Nanobody variants against an AAA family ATPase from Fusobacteriaceae

Target ATPase sequence: MKIIFIAGIHGVGKTTFCKKYELKNVYTASELIKNYKIIDGKLTKNIFENQDILIEAISQIKEEKIYLDGHLCLLDFSGKIKELPLELYKKLNILEIILLISTPFKIQERLNKRDKTIYNVELLKKFQEKEIERAKYIAQELNIKLTILEN

Starting nanobody (the binder), numbered sequentially: QVQLQESGGGLVMTGGSLRLSCAVSGRTSYVIAVAWFRQAPGKEREFVSGMMLLEETEYSADSVKDRFTISRDKTKNTVYLQMNSLKPEDTAVYYCAARPWLGAGGRKRGGRDIYWGQGTQVTVSS

This is the structural model for those sequences.
Amino acid sequence: MKIIFIAGIHGVGKTTFCKKYELKNVYTASELIKNYKIIDGKLTKNIFENQDILIEAISQIKEEKIYLDGHLCLLDFSGKIKELPLELYKKLNILEIILLISTPFKIQERLNKRDKTIYNVELLKKFQEKEIERAKYIAQELNIKLTILEN
Amino acid sequence: QVQLQESGGGLVMTGGSLRLSCAVSGRTSYVIAVAWFRQAPGKEREFVSGMMLLEETEYSADSVKDRFTISRDKTKNTVYLQMNSLKPEDTAVYYCAARPWLGAGGRKRGGRDIYWGQGTQVTVSS
């Protein structure tokens, strides 16, 4: 399985990007986790964390090459931007990261349409800075290609 | 100033269901998370279920995760707690809470780490 990881914070336009370029075999990490829990029905929390669920859901995909829409950092309940562990991306066997970025204003606009909320621009800027920093770190540590595109 | 208004509490029989609502108003642009907590008589306030708005992810305490579901109506800026298969031990005052993002440096100027609603009583009888 070959995975091209499409990274970028919420509101950067990853879904629109995938549709615009008519990418095939695109999967969203959050949807894979959600759908796997529904299909399995009785999967207990004690057996799987979201990371393990994602790895297992991907293992069921039969395509040889996919695009995986996901994130490298998440915002936690304390308001801190948390880095997802390097081990996750190593286990996914990612060959390439395509990182989408946008101006904080464009990100704010897209999120307003999604959530009816005008998020703080400073938060969005810091979140994207962390996502960029994390993408560079992961690409360097795993010796994989990183492409940064403005969307 | 974030204001939270809970509703939907009441008396229900064991095995029954209730849906709590939390209307969020005021300076909602800073809100990054909304959660439900509860406090039973003689006990400390405990986390029930929460939602990270930006990530669109939900979390629930183990004791309720199979019975309670948190959801959001973005057009009404309202967060719901659907409570099914209610038990007497679910009897408590349920509070809605909102977590704002206050910016770098841990801002303390009139902003709070968490804003609380006034609570709504849920009573589960045999």

All structures and binding effects described here are computed, not measured.

1. M52Y replaces a binder methionine in CDR2 that rests against target L75, D76 and F77. The variant is predicted to bind far worse than the starting design. It cannot be placed reliably on the target, possibly because a rigid ring does not fit where the flexible methionine does.

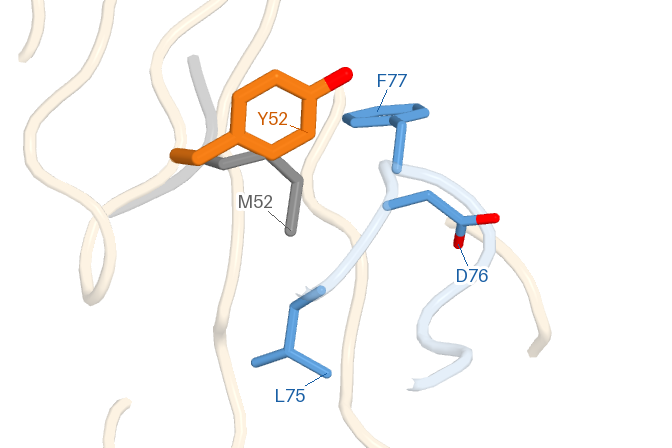
M52Y beside target L75, D76 and F77, with the old side chain gray, the new one orange and target residues blue. Throughout, dashed lines are the polar contacts of just the one model drawn; the description keeps to bonds found in a majority of the models.

2. E55Q alters a CDR2 glutamate that touches target H10, L74 and L75 and hydrogen-bonds to the L75 backbone. The modelled interaction gets stronger, and this variant becomes the current lead. Glutamine keeps those contacts, while target F77 gains binder A35 as a partner and loses Y59. A neutral amide probably costs less to bury beside leucines than a carboxylate.

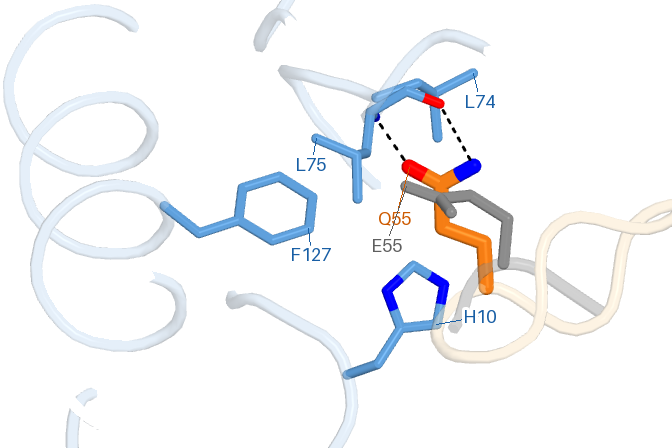
E55Q with target H10, L74, L75 and F127.

3. I32P and A33R replace CDR1 residues touching target L75 and F77, respectively, while L53G and E56R replace CDR2 residues holding target R114 through a backbone hydrogen bond and a salt bridge. Predicted binding is far worse. No dependable complex emerges; altered loop shape, crowding and charge repulsion are all plausible causes.

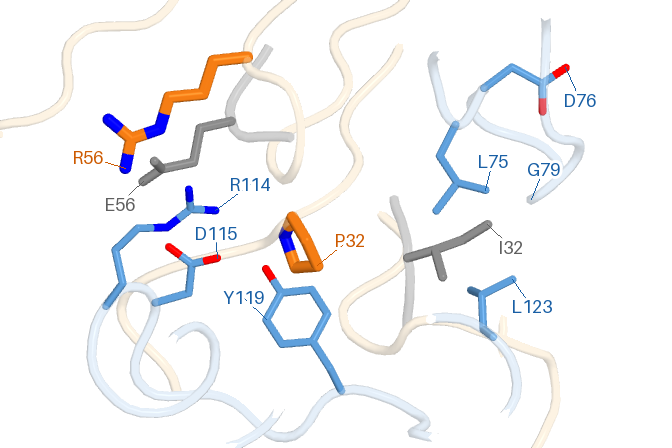
E56R and I32P among target residues including L75, R114 and D115.

4. Y59L changes a CDR2 tyrosine that has no persistent target contact in the current lead. The modelled interaction is essentially unchanged, and the replacement is not kept. Leucine reaches target K45 while binder K65 leaves target L43, perhaps an even trade.

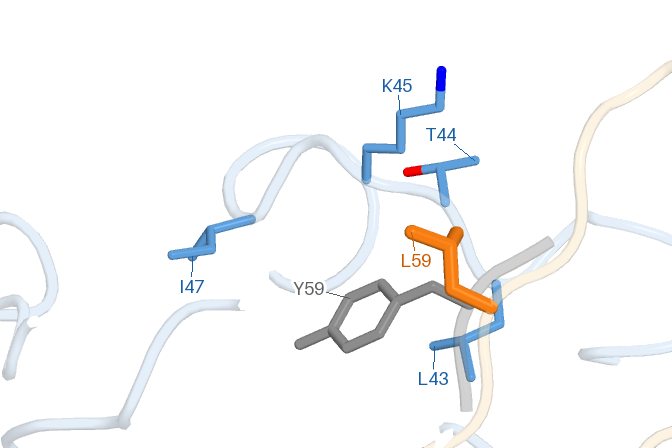
Y59L near target L43, T44, K45 and I47.

5. M52N puts a short amide in place of the methionine lying against target L75, D76 and F77. The variant is predicted to bind far worse, and its placement is uncertain. Together with the tyrosine result, this suggests that the site needs a flexible, nonpolar side chain.

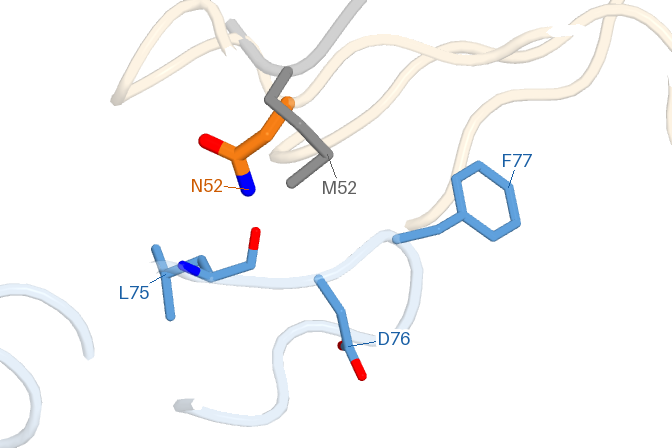
M52N beside target L75, D76 and F77.

6. T28I and S29K alter CDR1 residues that graze the target's T117–N120 loop, and L53E and E56D alter two partners of target R114. The modelled interaction gets much weaker. The binder shifts: its K29 forms a backbone hydrogen bond with target I118, but D56 loses the salt bridge and E53 sits near target D115. These unfavorable charge effects may contribute, though no replacement is tested alone.

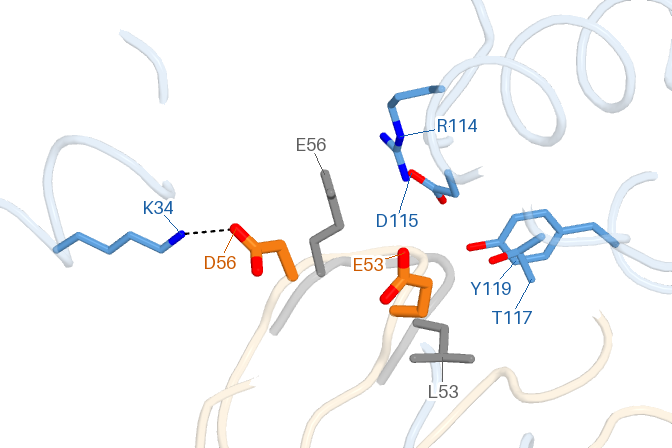
L53E and E56D with target residues including R114, D115 and T117.

7. M52F replaces the methionine on target L75–F77, and L54Y replaces a CDR2 leucine nestled among target H10, L111, Y119 and F127. The variant is predicted to bind far worse. No reliable arrangement is found, and either ring, or both, may be too bulky.

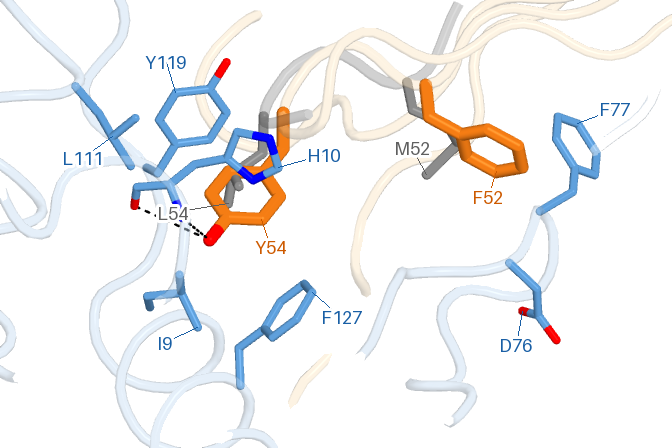
L54Y and M52F with target residues including H10, F77, L111 and F127.

8. W101L shrinks a CDR3 tryptophan spanning target N120, E122, L123 and K126. The modelled interaction weakens sharply. Leucine reaches only N120 and L123, and binder I32 loses target L75. The broad indole ring seems necessary to cover this largely helical surface.

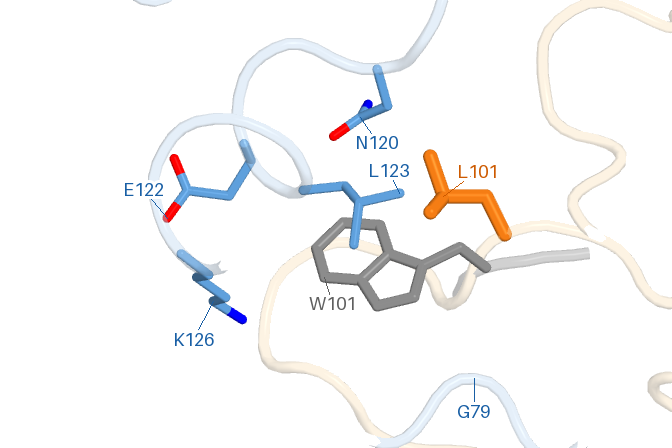
W101L against target G79, N120, E122, L123 and K126.

9. S29D and V34Y change two CDR1 residues, the first skimming target T117–N120 and the second lacking any lasting contact. The variant is predicted to bind better and becomes the current lead. Neither new side chain engages the target much, but binder Y30 gains a backbone hydrogen bond with target I118, and both Y30 and I32 now meet target Y119. The benefit may therefore be indirect, through the conformation of CDR1.

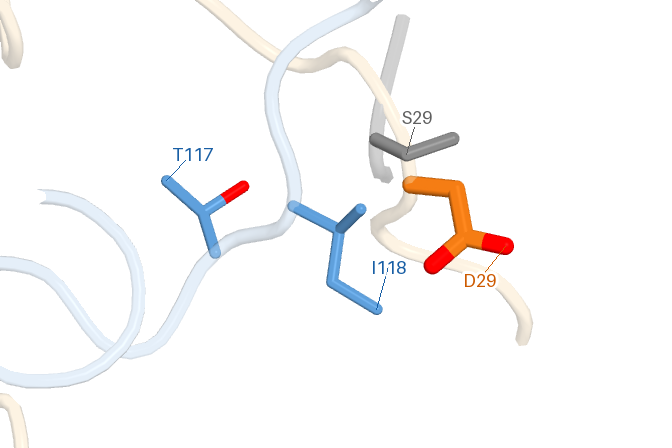
S29D near target T117 and I118.

10. Y30M replaces the CDR1 tyrosine lying along target I118, Y119 and N120, while E56D shortens the glutamate paired with target R114. Predicted binding is far worse. The binder moves, and neither new residue holds a steady contact. Either loss could explain the result, and aspartate again appears too short for the salt bridge.

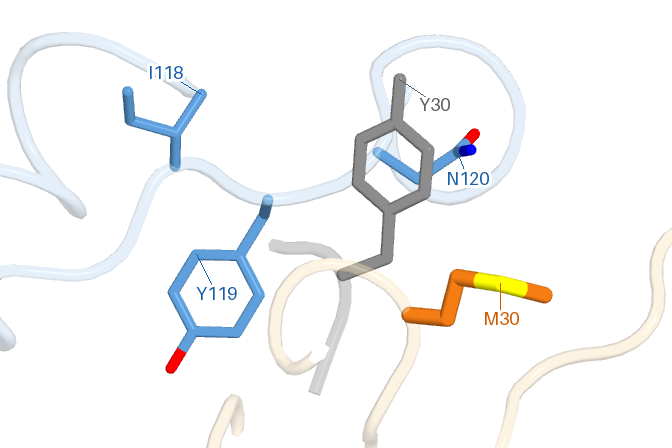
Y30M with target I118, Y119 and N120.

11. I32T changes a contact with target L75 and Y119, and L53F a residue whose backbone bonds to target R114. In CDR3, L102K changes a backbone partner of target N120, and A104P a residue brushing target E122. The modelled interaction gets much weaker. Binder F53 and K102 keep their backbone bonds, but the nanobody shifts, T32 loses target L75, and Y30 loses its bond to target I118. The replacements' separate contributions are unresolved.

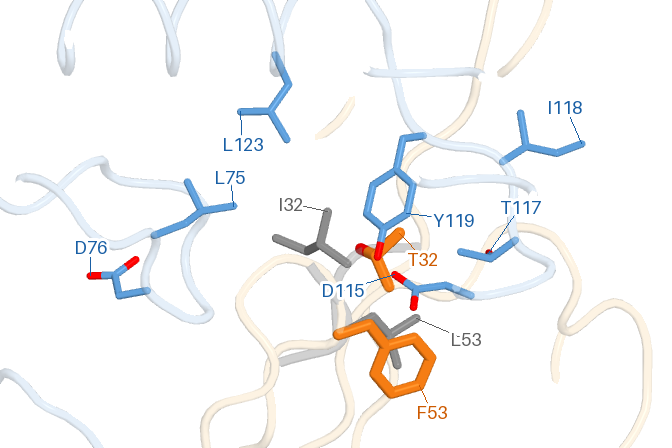
I32T and L53F with target residues including L75, T117 and Y119.

12. Y30F removes the hydroxyl from the tyrosine on target I118–N120. The variant is predicted to bind about equally well, and the current lead keeps tyrosine. Phenylalanine preserves all of that residue's contacts, suggesting that the ring and backbone do the work.

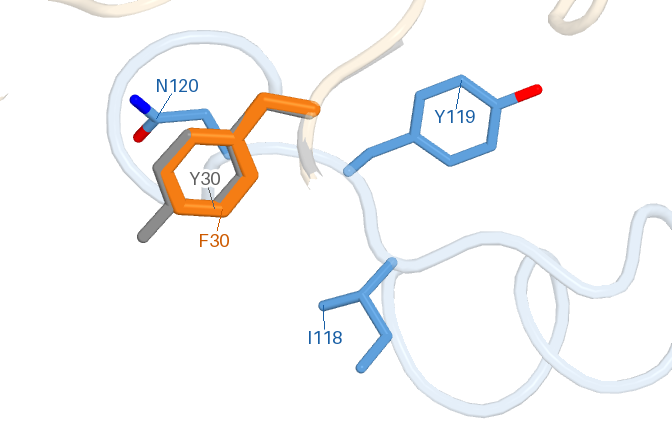
Y30F with target I118, Y119 and N120.

13. L54Q makes the residue among target H10, L111, Y119 and F127 polar. The modelled interaction gets weaker. Glutamine retains these neighbors and even adds a hydrogen bond to the H10 backbone, which probably does not repay the cost of burying an amide in a mostly hydrophobic pocket.

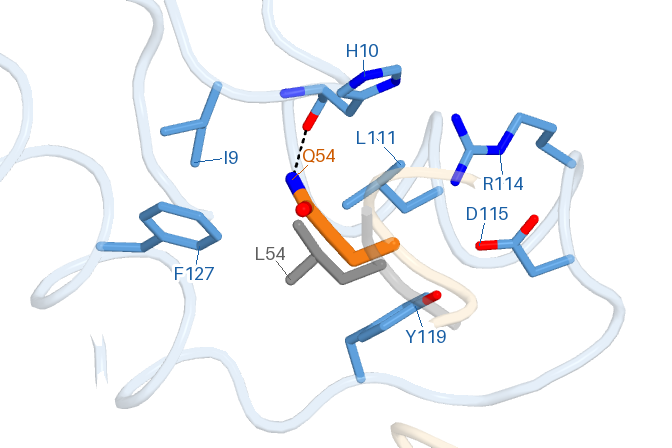
L54Q among target residues including H10, L111, Y119 and F127.

14. E56H replaces the glutamate that forms a salt bridge with target R114 while lying near the acidic target D115. The variant is predicted to bind far worse. Histidine hydrogen-bonds to both, but the salt bridge disappears and CDR1 loses contacts with target I118 and Y119. The charge pair apparently matters more than relief of repulsion from D115.

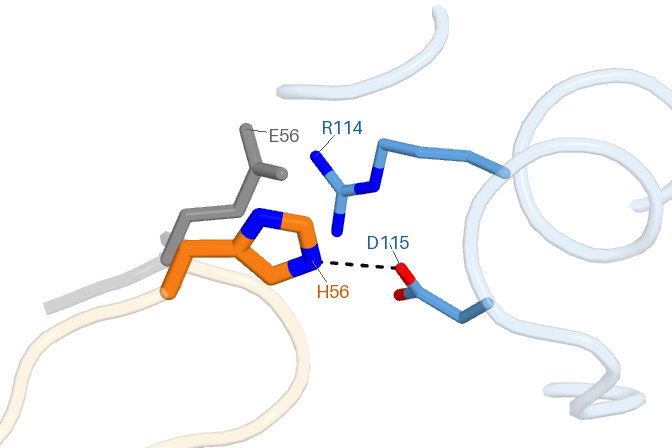
E56H beside target R114 and D115.

15. L54M replaces the pocket leucine and I114L a CDR3 residue grazing target F77, while T57S in CDR2 and G111N in CDR3 alter residues without stable contacts. The modelled interaction gets stronger, and all four are kept. Binder M54 preserves the pocket contacts, L114 settles against target F77, and the A104 backbone bonds to target E122, although binder R99 loses target S78 and L102 its bond to target N120. Improved nonpolar packing may be responsible, but no single replacement can be credited.

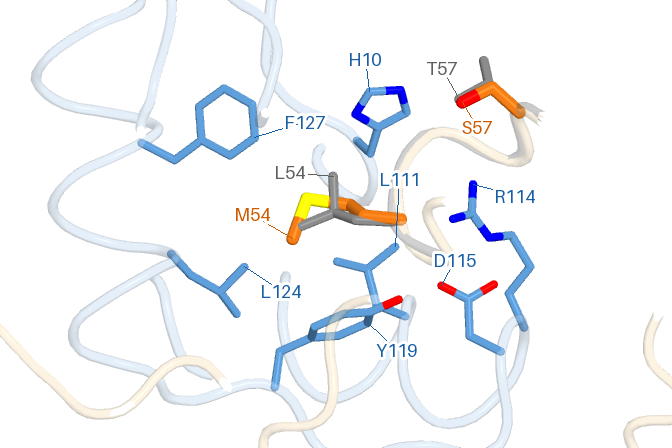
L54M and T57S with target residues including H10, L111, Y119 and F127.

The best design overall carries S29D, V34Y, L54M, E55Q, T57S, G111N and I114L, and is predicted to bind far better than the starting nanobody.

Final sequence: QVQLQESGGGLVMTGGSLRLSCAVSGRTDYVIAYAWFRQAPGKEREFVSGMMLMQESEYSADSVKDRFTISRDKTKNTVYLQMNSLKPEDTAVYYCAARPWLGAGGRKRGNRDLYWGQGTQVTVSS

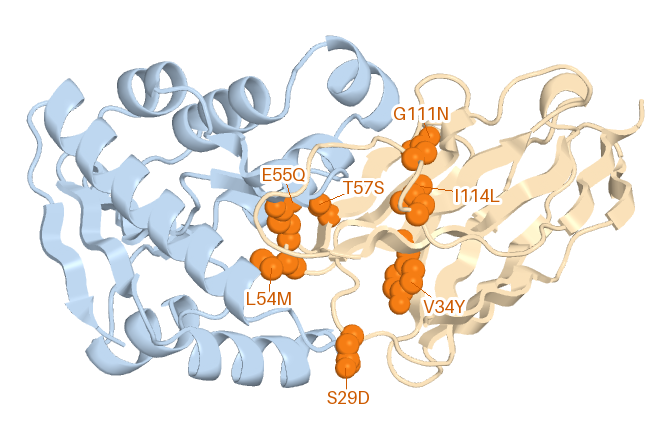
The final complex, with the target pale blue, the binder pale orange and side chains that differ from the start as orange spheres.

The predictions favor an interface centered on the binder's CDR2: methionine at 52 against target L75–F77, leucine or methionine at 54 in the pocket lined by target L111 and F127, neutral glutamine at 55, and glutamate at 56 to pair with target R114. Around this core, they favor an aromatic ring at binder position 30 along target I118–N120 and tryptophan at 101 across target N120–K126. In the best model, nonpolar binder residues at 32, 33, 35 and 114 also cover target L75 and F77.

The predictions argue against tyrosine or asparagine at binder position 52, a polar side chain at 54, loss of the salt bridge at 56, and a smaller residue at 101. Added hydrogen bonds do not appear to compensate for losing the nonpolar fit at 54 or the charge pair at 56.